KfrA N-terminal domain and a nanobody: how interface replacements changed the predicted binding

The target is the KfrA N-terminal DNA-binding domain-containing protein, shown here as the chain that was modelled: MQRVDRLRGLVSVQQEIRVREGLPVRFSARHVAAGLGAELSKGRSAKAPGAALEMIRSWHEHGRIQRDGTLDGIPAWRKAG
The binder is a nanobody, numbered sequentially along the chain, with this starting sequence: QVQLVESGGGLVQPRGSLRLSCAASGFSFELLAMSWYRQAPGKEREMVSTISDDGSSTNYSDSVKGRFTISRDNAKNTVYLHMNSLKPEDTAVYYCNADQFFGFPWGQGTQVTVSS
Every structure and every binding effect described here was computed, not measured.

The first variant combined Ser28Val in CDR1 with Asp99Gly in CDR3. Ser28 hydrogen-bonded to the target's Arg3 and Glu54, made a further backbone hydrogen bond to Glu54, and lay against Leu53 and Arg57. Asp99 rested on Ile74. The variant was predicted to bind more weakly, so the starting design remained the incumbent. Val28 kept contact with Leu53, Glu54 and Arg57 but made none of the hydrogen bonds, and Gly99 had no steady contact. A likely factor is that valine's nonpolar side chain cannot hydrogen-bond to Glu54, though the two replacements were not separated.

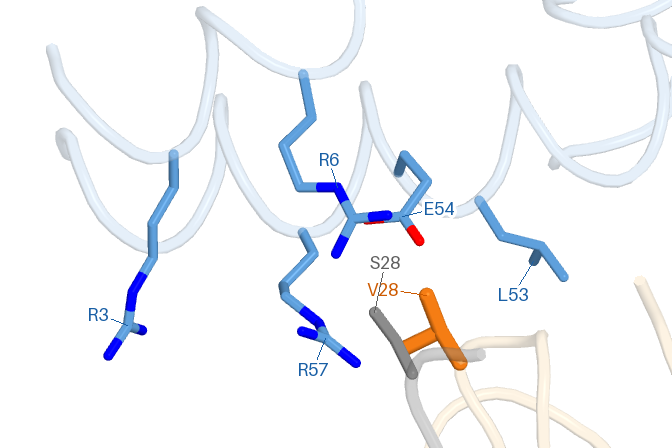
Close-up of Ser28Val, with the old side chain in gray, the new one in orange and target residues including Arg3, Leu53, Glu54 and Arg57 in blue. In every panel, a dashed line is a polar contact in that particular model; the text counts only contacts that most of the models share.

The second variant changed two neighbors in CDR3, Gln100Lys and Phe102Pro. Gln100 had no steady contact with the target, whereas Phe102 touched Ala29, Pro49, Leu53 and Ile74. The modelled interface improved, and Lys100 and Pro102 were carried forward in a new incumbent. Lys100 made a backbone hydrogen bond to Arg30 and touched Gly73, while Pro102 sat against Arg30. The binder's Phe101 gained Ala33 and Leu53 but lost Ile74. Phe101 may have taken over part of the nonpolar contact given up by Phe102; how the gain divides between the two replacements is unknown.

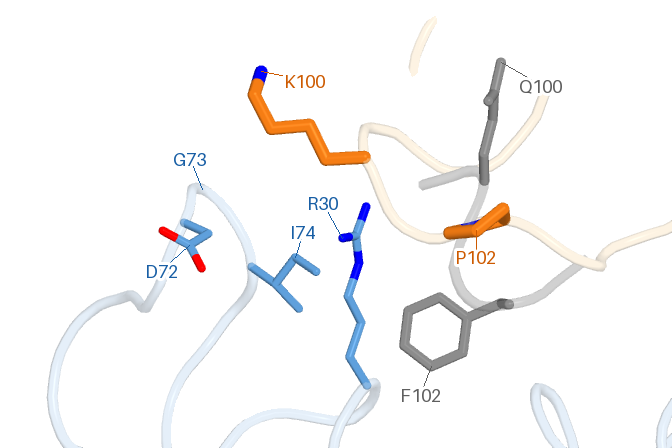
Close-up of Gln100Lys and Phe102Pro, with the old binder laid onto the new pose, near Arg30, Asp72, Gly73 and Ile74 of the target.

Pro102Met followed, at the CDR3 position that now rested on Arg30. This variant was predicted to bind far more weakly, and the incumbent kept Pro102. The model no longer placed the binder reliably, so there were no trustworthy new contacts to compare. Methionine is nonpolar and not much larger than proline, and the lone contact with Arg30 does not explain so large a drop.

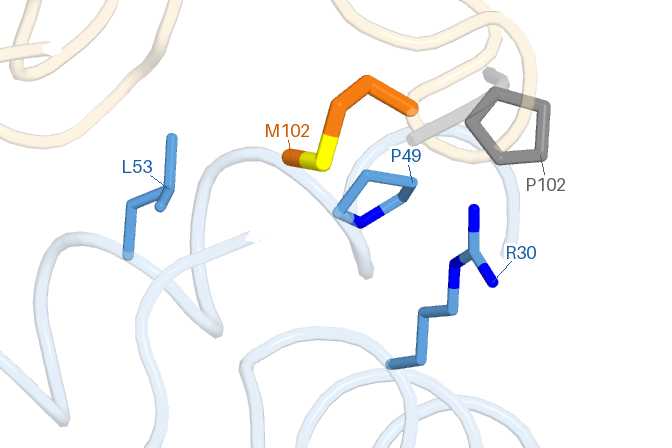
Close-up of Pro102Met, with Arg30, Pro49 and Leu53 of the target.

The next variant paired Leu31Tyr with Ala33Gly, both in CDR1. Leu31 lay against the target's Leu53, Ile56, Arg57 and Trp77; Ala33 made no steady contact. The pair was predicted to bind more tightly, and both Tyr31 and Gly33 were carried forward. Tyr31 kept Ile56, Arg57 and Trp77, gave up Leu53, and added His60 with a hydrogen bond. Gly33 still touched nothing on the target. The contacts show what Tyr31 gained, but not which replacement was responsible for the improvement.

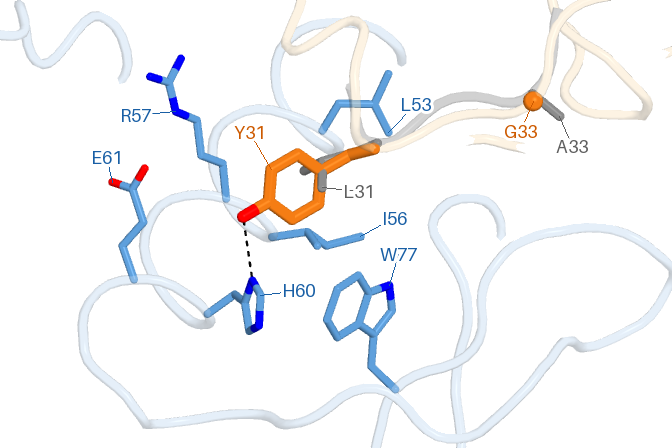
Close-up of Leu31Tyr and Ala33Gly, with target residues including Leu53, Ile56, Arg57, His60 and Trp77.

Tyr31Ser tested the same CDR1 position, where tyrosine met Ile56, Arg57, His60 and Trp77 and hydrogen-bonded to His60. The modelled interface deteriorated severely, and Tyr31 stayed. No dependable binding arrangement was found for Ser31, so its contacts cannot be read. The likely reason is size and polarity: serine is too small and too polar to replace tyrosine's broad contact with Ile56 and Trp77.

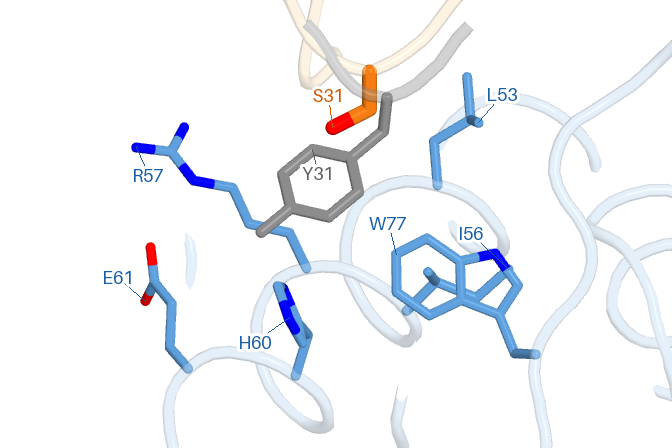
Close-up of Tyr31Ser, with target residues including Ile56, Arg57, His60 and Trp77.

Tyr31Leu put leucine back at position 31, this time beside Gly33, in place of the tyrosine and its hydrogen bond to His60. Predicted binding was essentially unchanged, and the incumbent kept Tyr31. Leu31 touched Leu53, Ile56, Arg57 and Trp77, so nonpolar contact with Leu53 may have offset the loss of His60. This variant differed from the previous incumbent only by Gly33. Much of the earlier predicted gain therefore seems to belong to Ala33Gly, although the contacts do not show how glycine helped.

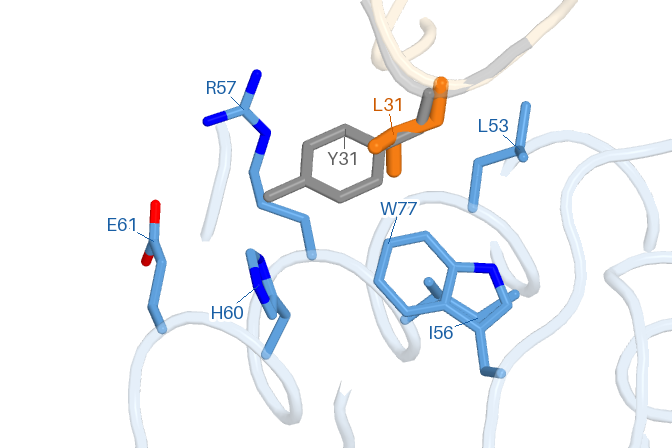
Close-up of Tyr31Leu, with target residues including Leu53, Ile56, Arg57, His60 and Trp77.

Leu32Ile was a conservative replacement in CDR1, at a residue whose one steady partner was the target's Leu53. The variant was predicted to bind more tightly, and Ile32 was carried forward. Ile32 touched Leu53 just as leucine had, and the binder's Phe104 regained contact with Gly50. Both side chains are nonpolar and about equal in size. Isoleucine's different shape may suit the site better, but the contacts explain little of the gain.

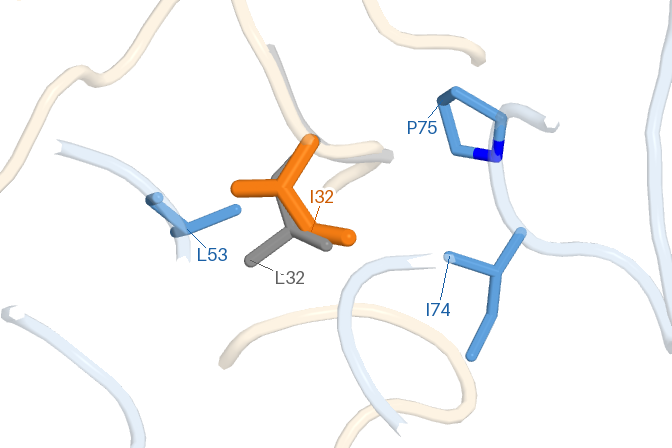
Close-up of Leu32Ile, with Leu53, Ile74 and Pro75 of the target.

Ile32Tyr was then combined with Phe101Leu in CDR3. Ile32 touched Leu53, while Phe101 had the widest reach of any binder residue, meeting Ala29, Arg30, Ala33, Pro49, Leu53 and Ile74. The variant was predicted to bind far more weakly, leaving the incumbent in place. Tyr32 touched Leu53 and Pro75, but Leu101 kept only Leu53 and Ile74. The whole pose shifted, and Ser28 lost its side-chain hydrogen bond to Glu54 along with its contacts to Leu53 and Arg57. Leucine is smaller than phenylalanine and lacks its aromatic ring, which probably contributed, but Ile32Tyr may have done harm too.

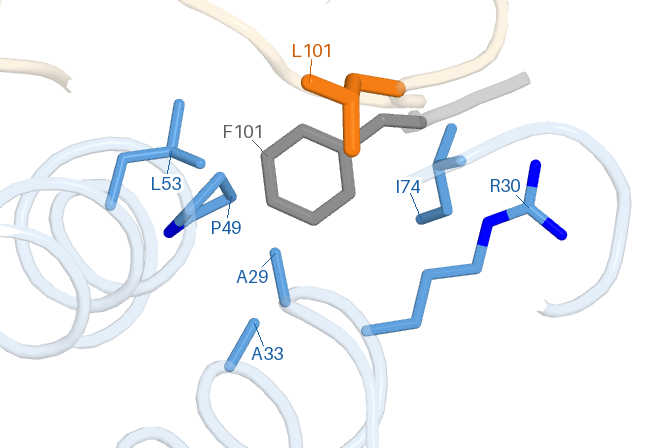
Close-up of Phe101Leu, with Ala29, Arg30, Ala33, Pro49, Leu53 and Ile74 of the target.

The variant after that joined Tyr31His in CDR1 to Gly103Ala in CDR3. Tyr31 still held Ile56, Arg57, His60 and Trp77, with its hydrogen bond to His60; Gly103 made only marginal contact with Pro49. Predicted binding fell sharply, and neither replacement was kept. The model gave no reliable placement for the binder. Histidine is smaller and more polar than tyrosine, which may suit this largely nonpolar patch less well, but the share due to Gly103Ala cannot be told.

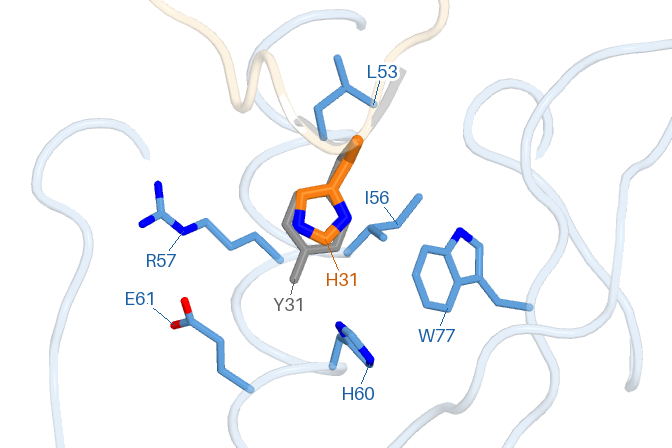
Close-up of Tyr31His, with the variant laid onto the earlier design's pose, near target residues including Ile56, Arg57, His60 and Trp77.

Ser28Phe returned to the CDR1 serine. In the incumbent, Ser28 touched Leu53 and Arg57 and bonded to Glu54 through both its side chain and its backbone. The replacement was predicted to weaken binding, and Ser28 was retained. Phe28 lay against Arg3, Glu54 and Arg57, but both hydrogen bonds to Glu54 and the contact with Leu53 were gone. As with valine, a nonpolar side chain had no means of hydrogen-bonding to Glu54, which probably accounts for some of the loss.

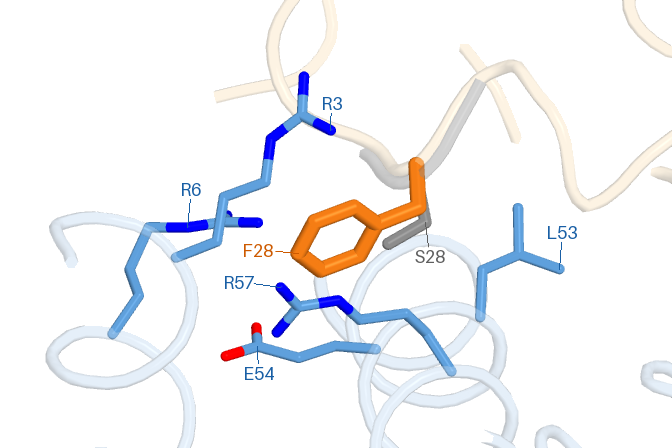
Close-up of Ser28Phe, with target residues including Arg3, Leu53, Glu54 and Arg57.

Tyr31Gln was tried together with Asp99Leu. Tyr31 made its usual contacts with Ile56, Arg57, His60 and Trp77, while Asp99, in CDR3, only grazed Gly73 and Ile74. The modelled interface deteriorated severely, and the incumbent stood. Again the binder could not be placed with confidence. Glutamine is polar and has no aromatic ring, so it may be a poor substitute beside Ile56 and Trp77; the effect of Asp99Leu remains unseparated.

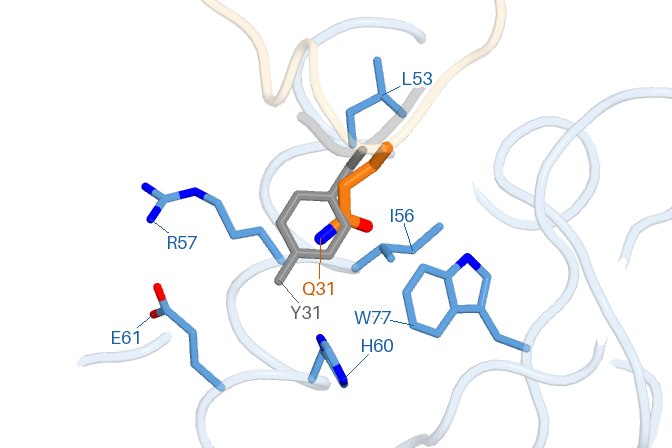
Close-up of Tyr31Gln, with target residues including Ile56, Arg57, His60 and Trp77.

Another pair joined Phe27Ser in CDR1 to Lys100Ala in CDR3. Phe27 rested on Leu53; Lys100 made its backbone hydrogen bond to Arg30 and touched Gly73 and Ile74. Binding was predicted to be far weaker, so Phe27 and Lys100 stayed. Ser27 hydrogen-bonded through its side chain to the backbone of Gly50, and also to Glu54. Ala100 kept the backbone bond and the Ile74 contact but lost Gly73. Ser28 lost its side-chain bond to Glu54. The new polar bonds apparently did not make up for the lost aromatic contact and the shorter side chain at position 100, whose separate costs are unknown.

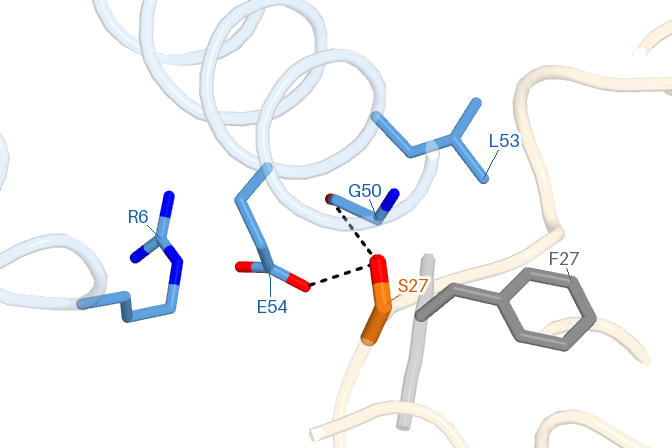
Close-up of Phe27Ser, with Arg6, Gly50, Leu53 and Glu54 of the target.

Tyr31Val came with Pro102Lys. The residues replaced were the tyrosine that met Ile56, Arg57, His60 and Trp77, and the CDR3 proline that sat against Arg30. The variant was predicted to bind far more weakly and was set aside. Val31 touched Leu53, Ile56 and Arg57 but reached neither His60 nor Trp77. Lys102 made only slight contact with Arg30, and Lys100 lost its backbone hydrogen bond to that same residue. Placing a positive lysine near a positive arginine is likely to be unfavorable, though valine's shorter reach may matter as well.

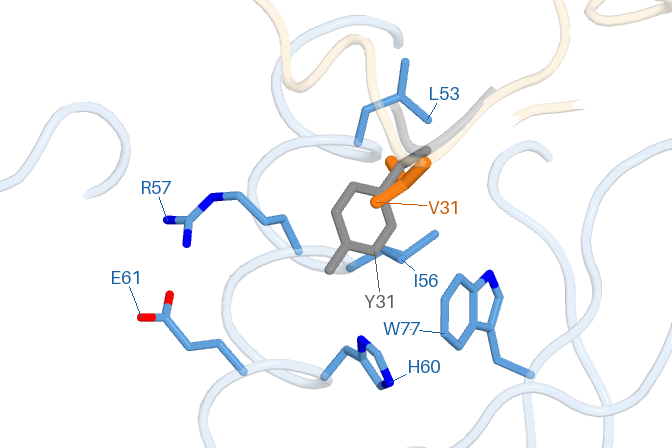
Close-up of Tyr31Val, with target residues including Leu53, Ile56, Arg57, His60 and Trp77.

Tyr31Leu appeared again, now with Lys100Gly. Tyr31 had its hydrogen bond to His60 to lose, and Lys100 its contacts with Gly73 and Ile74 as well as its backbone bond to Arg30. Predicted binding dropped steeply, and the incumbent was unchanged. Leu31 touched Ile56, Arg57 and Trp77. Gly100 kept the backbone bond but nothing else, and Phe101 lost Ile74. Because Tyr31Leu alone had made little difference, before Ile32 was introduced, most of the damage probably came from removing the lysine side chain.

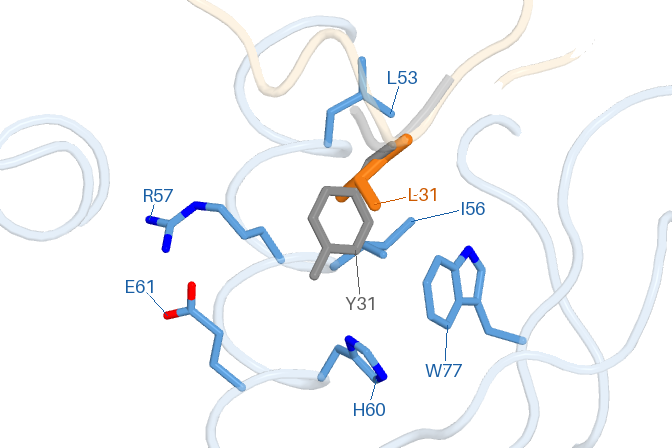
Close-up of Tyr31Leu in the variant that also carried Lys100Gly, with target residues including Ile56, Arg57, His60 and Trp77.

Tyr31Trp tested a larger aromatic residue in place of the tyrosine that met Ile56, Arg57, His60 and Trp77. The modelled interface deteriorated, and Tyr31 remained. Trp31 kept Arg57, His60 and Trp77 but lost Ile56 and the hydrogen bond to His60. Ile32 gained Ile74, while Lys100 and Phe101 both lost it. The bulkier ring system probably fits less well here, disturbing contacts made by CDR3.

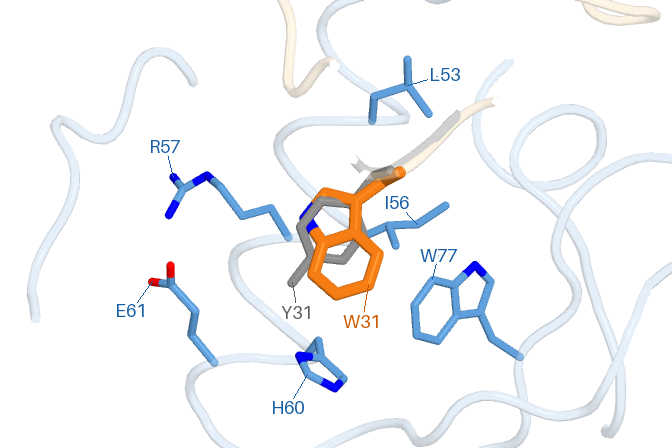
Close-up of Tyr31Trp, with target residues including Ile56, Arg57, His60 and Trp77.

Phe27Trp made a similar enlargement at the CDR1 residue resting on Leu53. The variant was predicted to bind more weakly, and Phe27 was kept. Trp27 still touched Leu53, but Phe101 lost its contact with Ile74. Tryptophan's extra bulk may be hard to accommodate, although the change in contacts was small.

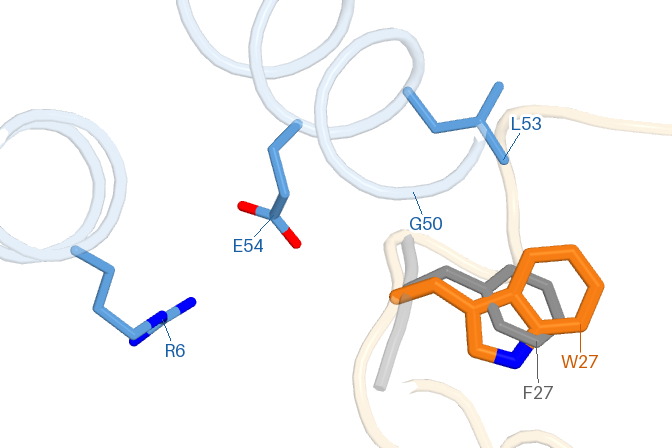
Close-up of Phe27Trp, with Arg6, Gly50, Leu53 and Glu54 of the target.

Asp53Leu was the one replacement in CDR2. Asp53 formed a salt bridge with the target's Arg67 and touched Pro75. Predicted binding hardly moved, and the incumbent kept the aspartate. The binder's new Leu53 lay against Arg67 and Pro75 without the salt bridge, and Lys100 lost Ile74. Nonpolar contact by leucine may have compensated for the missing charge pair.

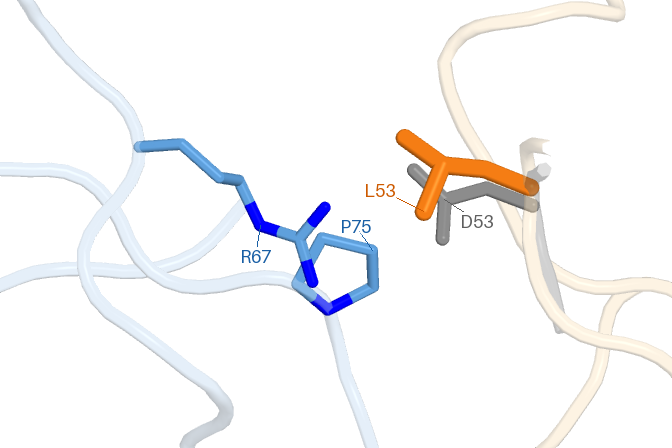
Close-up of Asp53Leu in the binder, with Arg67 and Pro75 of the target.

Phe27Asn was combined with Pro102Tyr, replacing the phenylalanine on Leu53 and the proline against Arg30. The variant was predicted to bind far more weakly, and both original residues stayed. Asn27 had only faint contact with Arg6, Glu54 and Arg57, while Tyr102 reached Leu53 and Ile74. The pose shifted: Asp99 formed a salt bridge with Arg30, but Lys100 lost its backbone bond there. Polar asparagine is probably a poor replacement for phenylalanine against Leu53, though Pro102Tyr could equally have caused the shift.

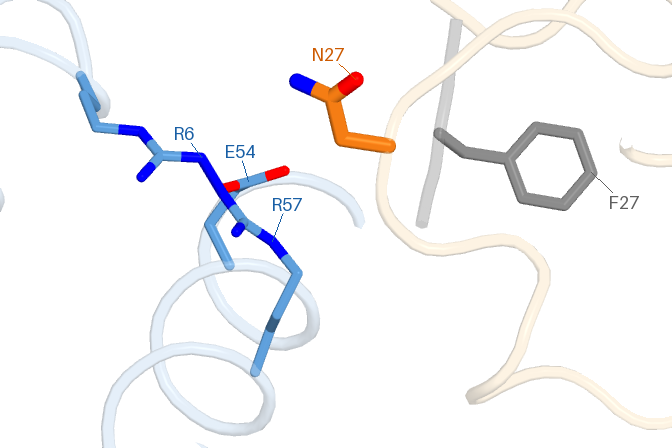
Close-up of Phe27Asn, with the old binder laid onto the new pose, near Arg6, Glu54 and Arg57 of the target.

Phe104Met changed a CDR3 residue that touched Pro49, Gly50 and Leu53. The variant was predicted to bind about as well as the incumbent, which was left as it was. Met104 kept only Pro49. Methionine is also large and nonpolar, which may be why the lost contacts cost so little.

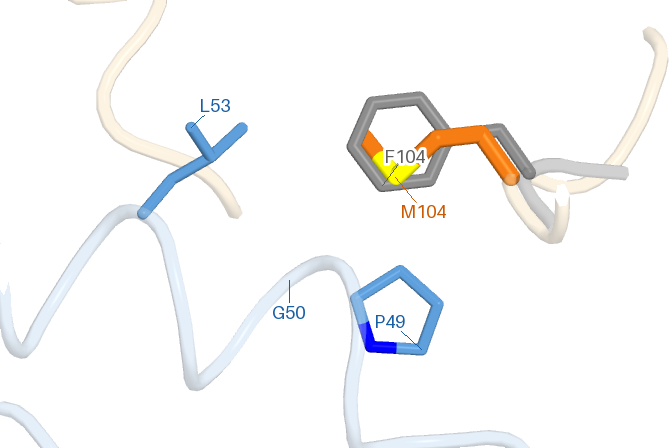
Close-up of Phe104Met, with Pro49, Gly50 and Leu53 of the target.

The best design overall was therefore the incumbent established by Leu32Ile, carrying Tyr31, Ile32, Gly33, Lys100 and Pro102. It was predicted to bind far more tightly than the starting nanobody: QVQLVESGGGLVQPRGSLRLSCAASGFSFEYIGMSWYRQAPGKEREMVSTISDDGSSTNYSDSVKGRFTISRDNAKNTVYLHMNSLKPEDTAVYYCNADKFPGFPWGQGTQVTVSS

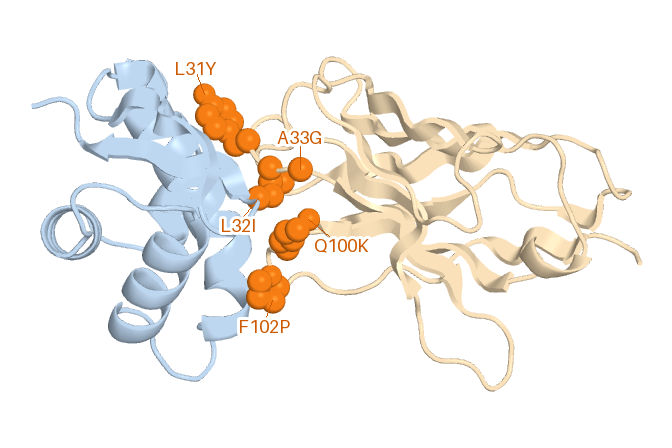
The whole final complex, with the target in pale blue, the binder in pale orange and the side chains that differ from the start as orange spheres.

For this target, the predictions favor a nonpolar core around Leu53, bordered by a few polar contacts. Position 27 favored phenylalanine: tryptophan was worse, and serine and asparagine appeared only in pairs that failed badly. Position 28 favored a small side chain able to hydrogen-bond to Glu54, as serine does. Position 31 accepted tyrosine or leucine against Ile56, Arg57 and Trp77; serine was much worse and tryptophan worse, while histidine, glutamine and valine fared badly only alongside other replacements. Isoleucine was preferred to leucine at position 32, and glycine seemed helpful at position 33 without touching the target.

In CDR3, the predictions favor lysine at position 100, where losing the side chain probably hurt, and proline at position 102, where methionine alone was very damaging. Phe101 made the broadest contact and looks worth keeping, though its only replacement was tested in a pair. Position 104 tolerated phenylalanine or methionine, and position 53 aspartate or leucine. The changes to avoid are polar substitutes at position 27 or 31, nonpolar ones at position 28, and extra bulk at position 27 or 31. The effects of changing Asp99 or Gly103 remain open, since neither was tested alone.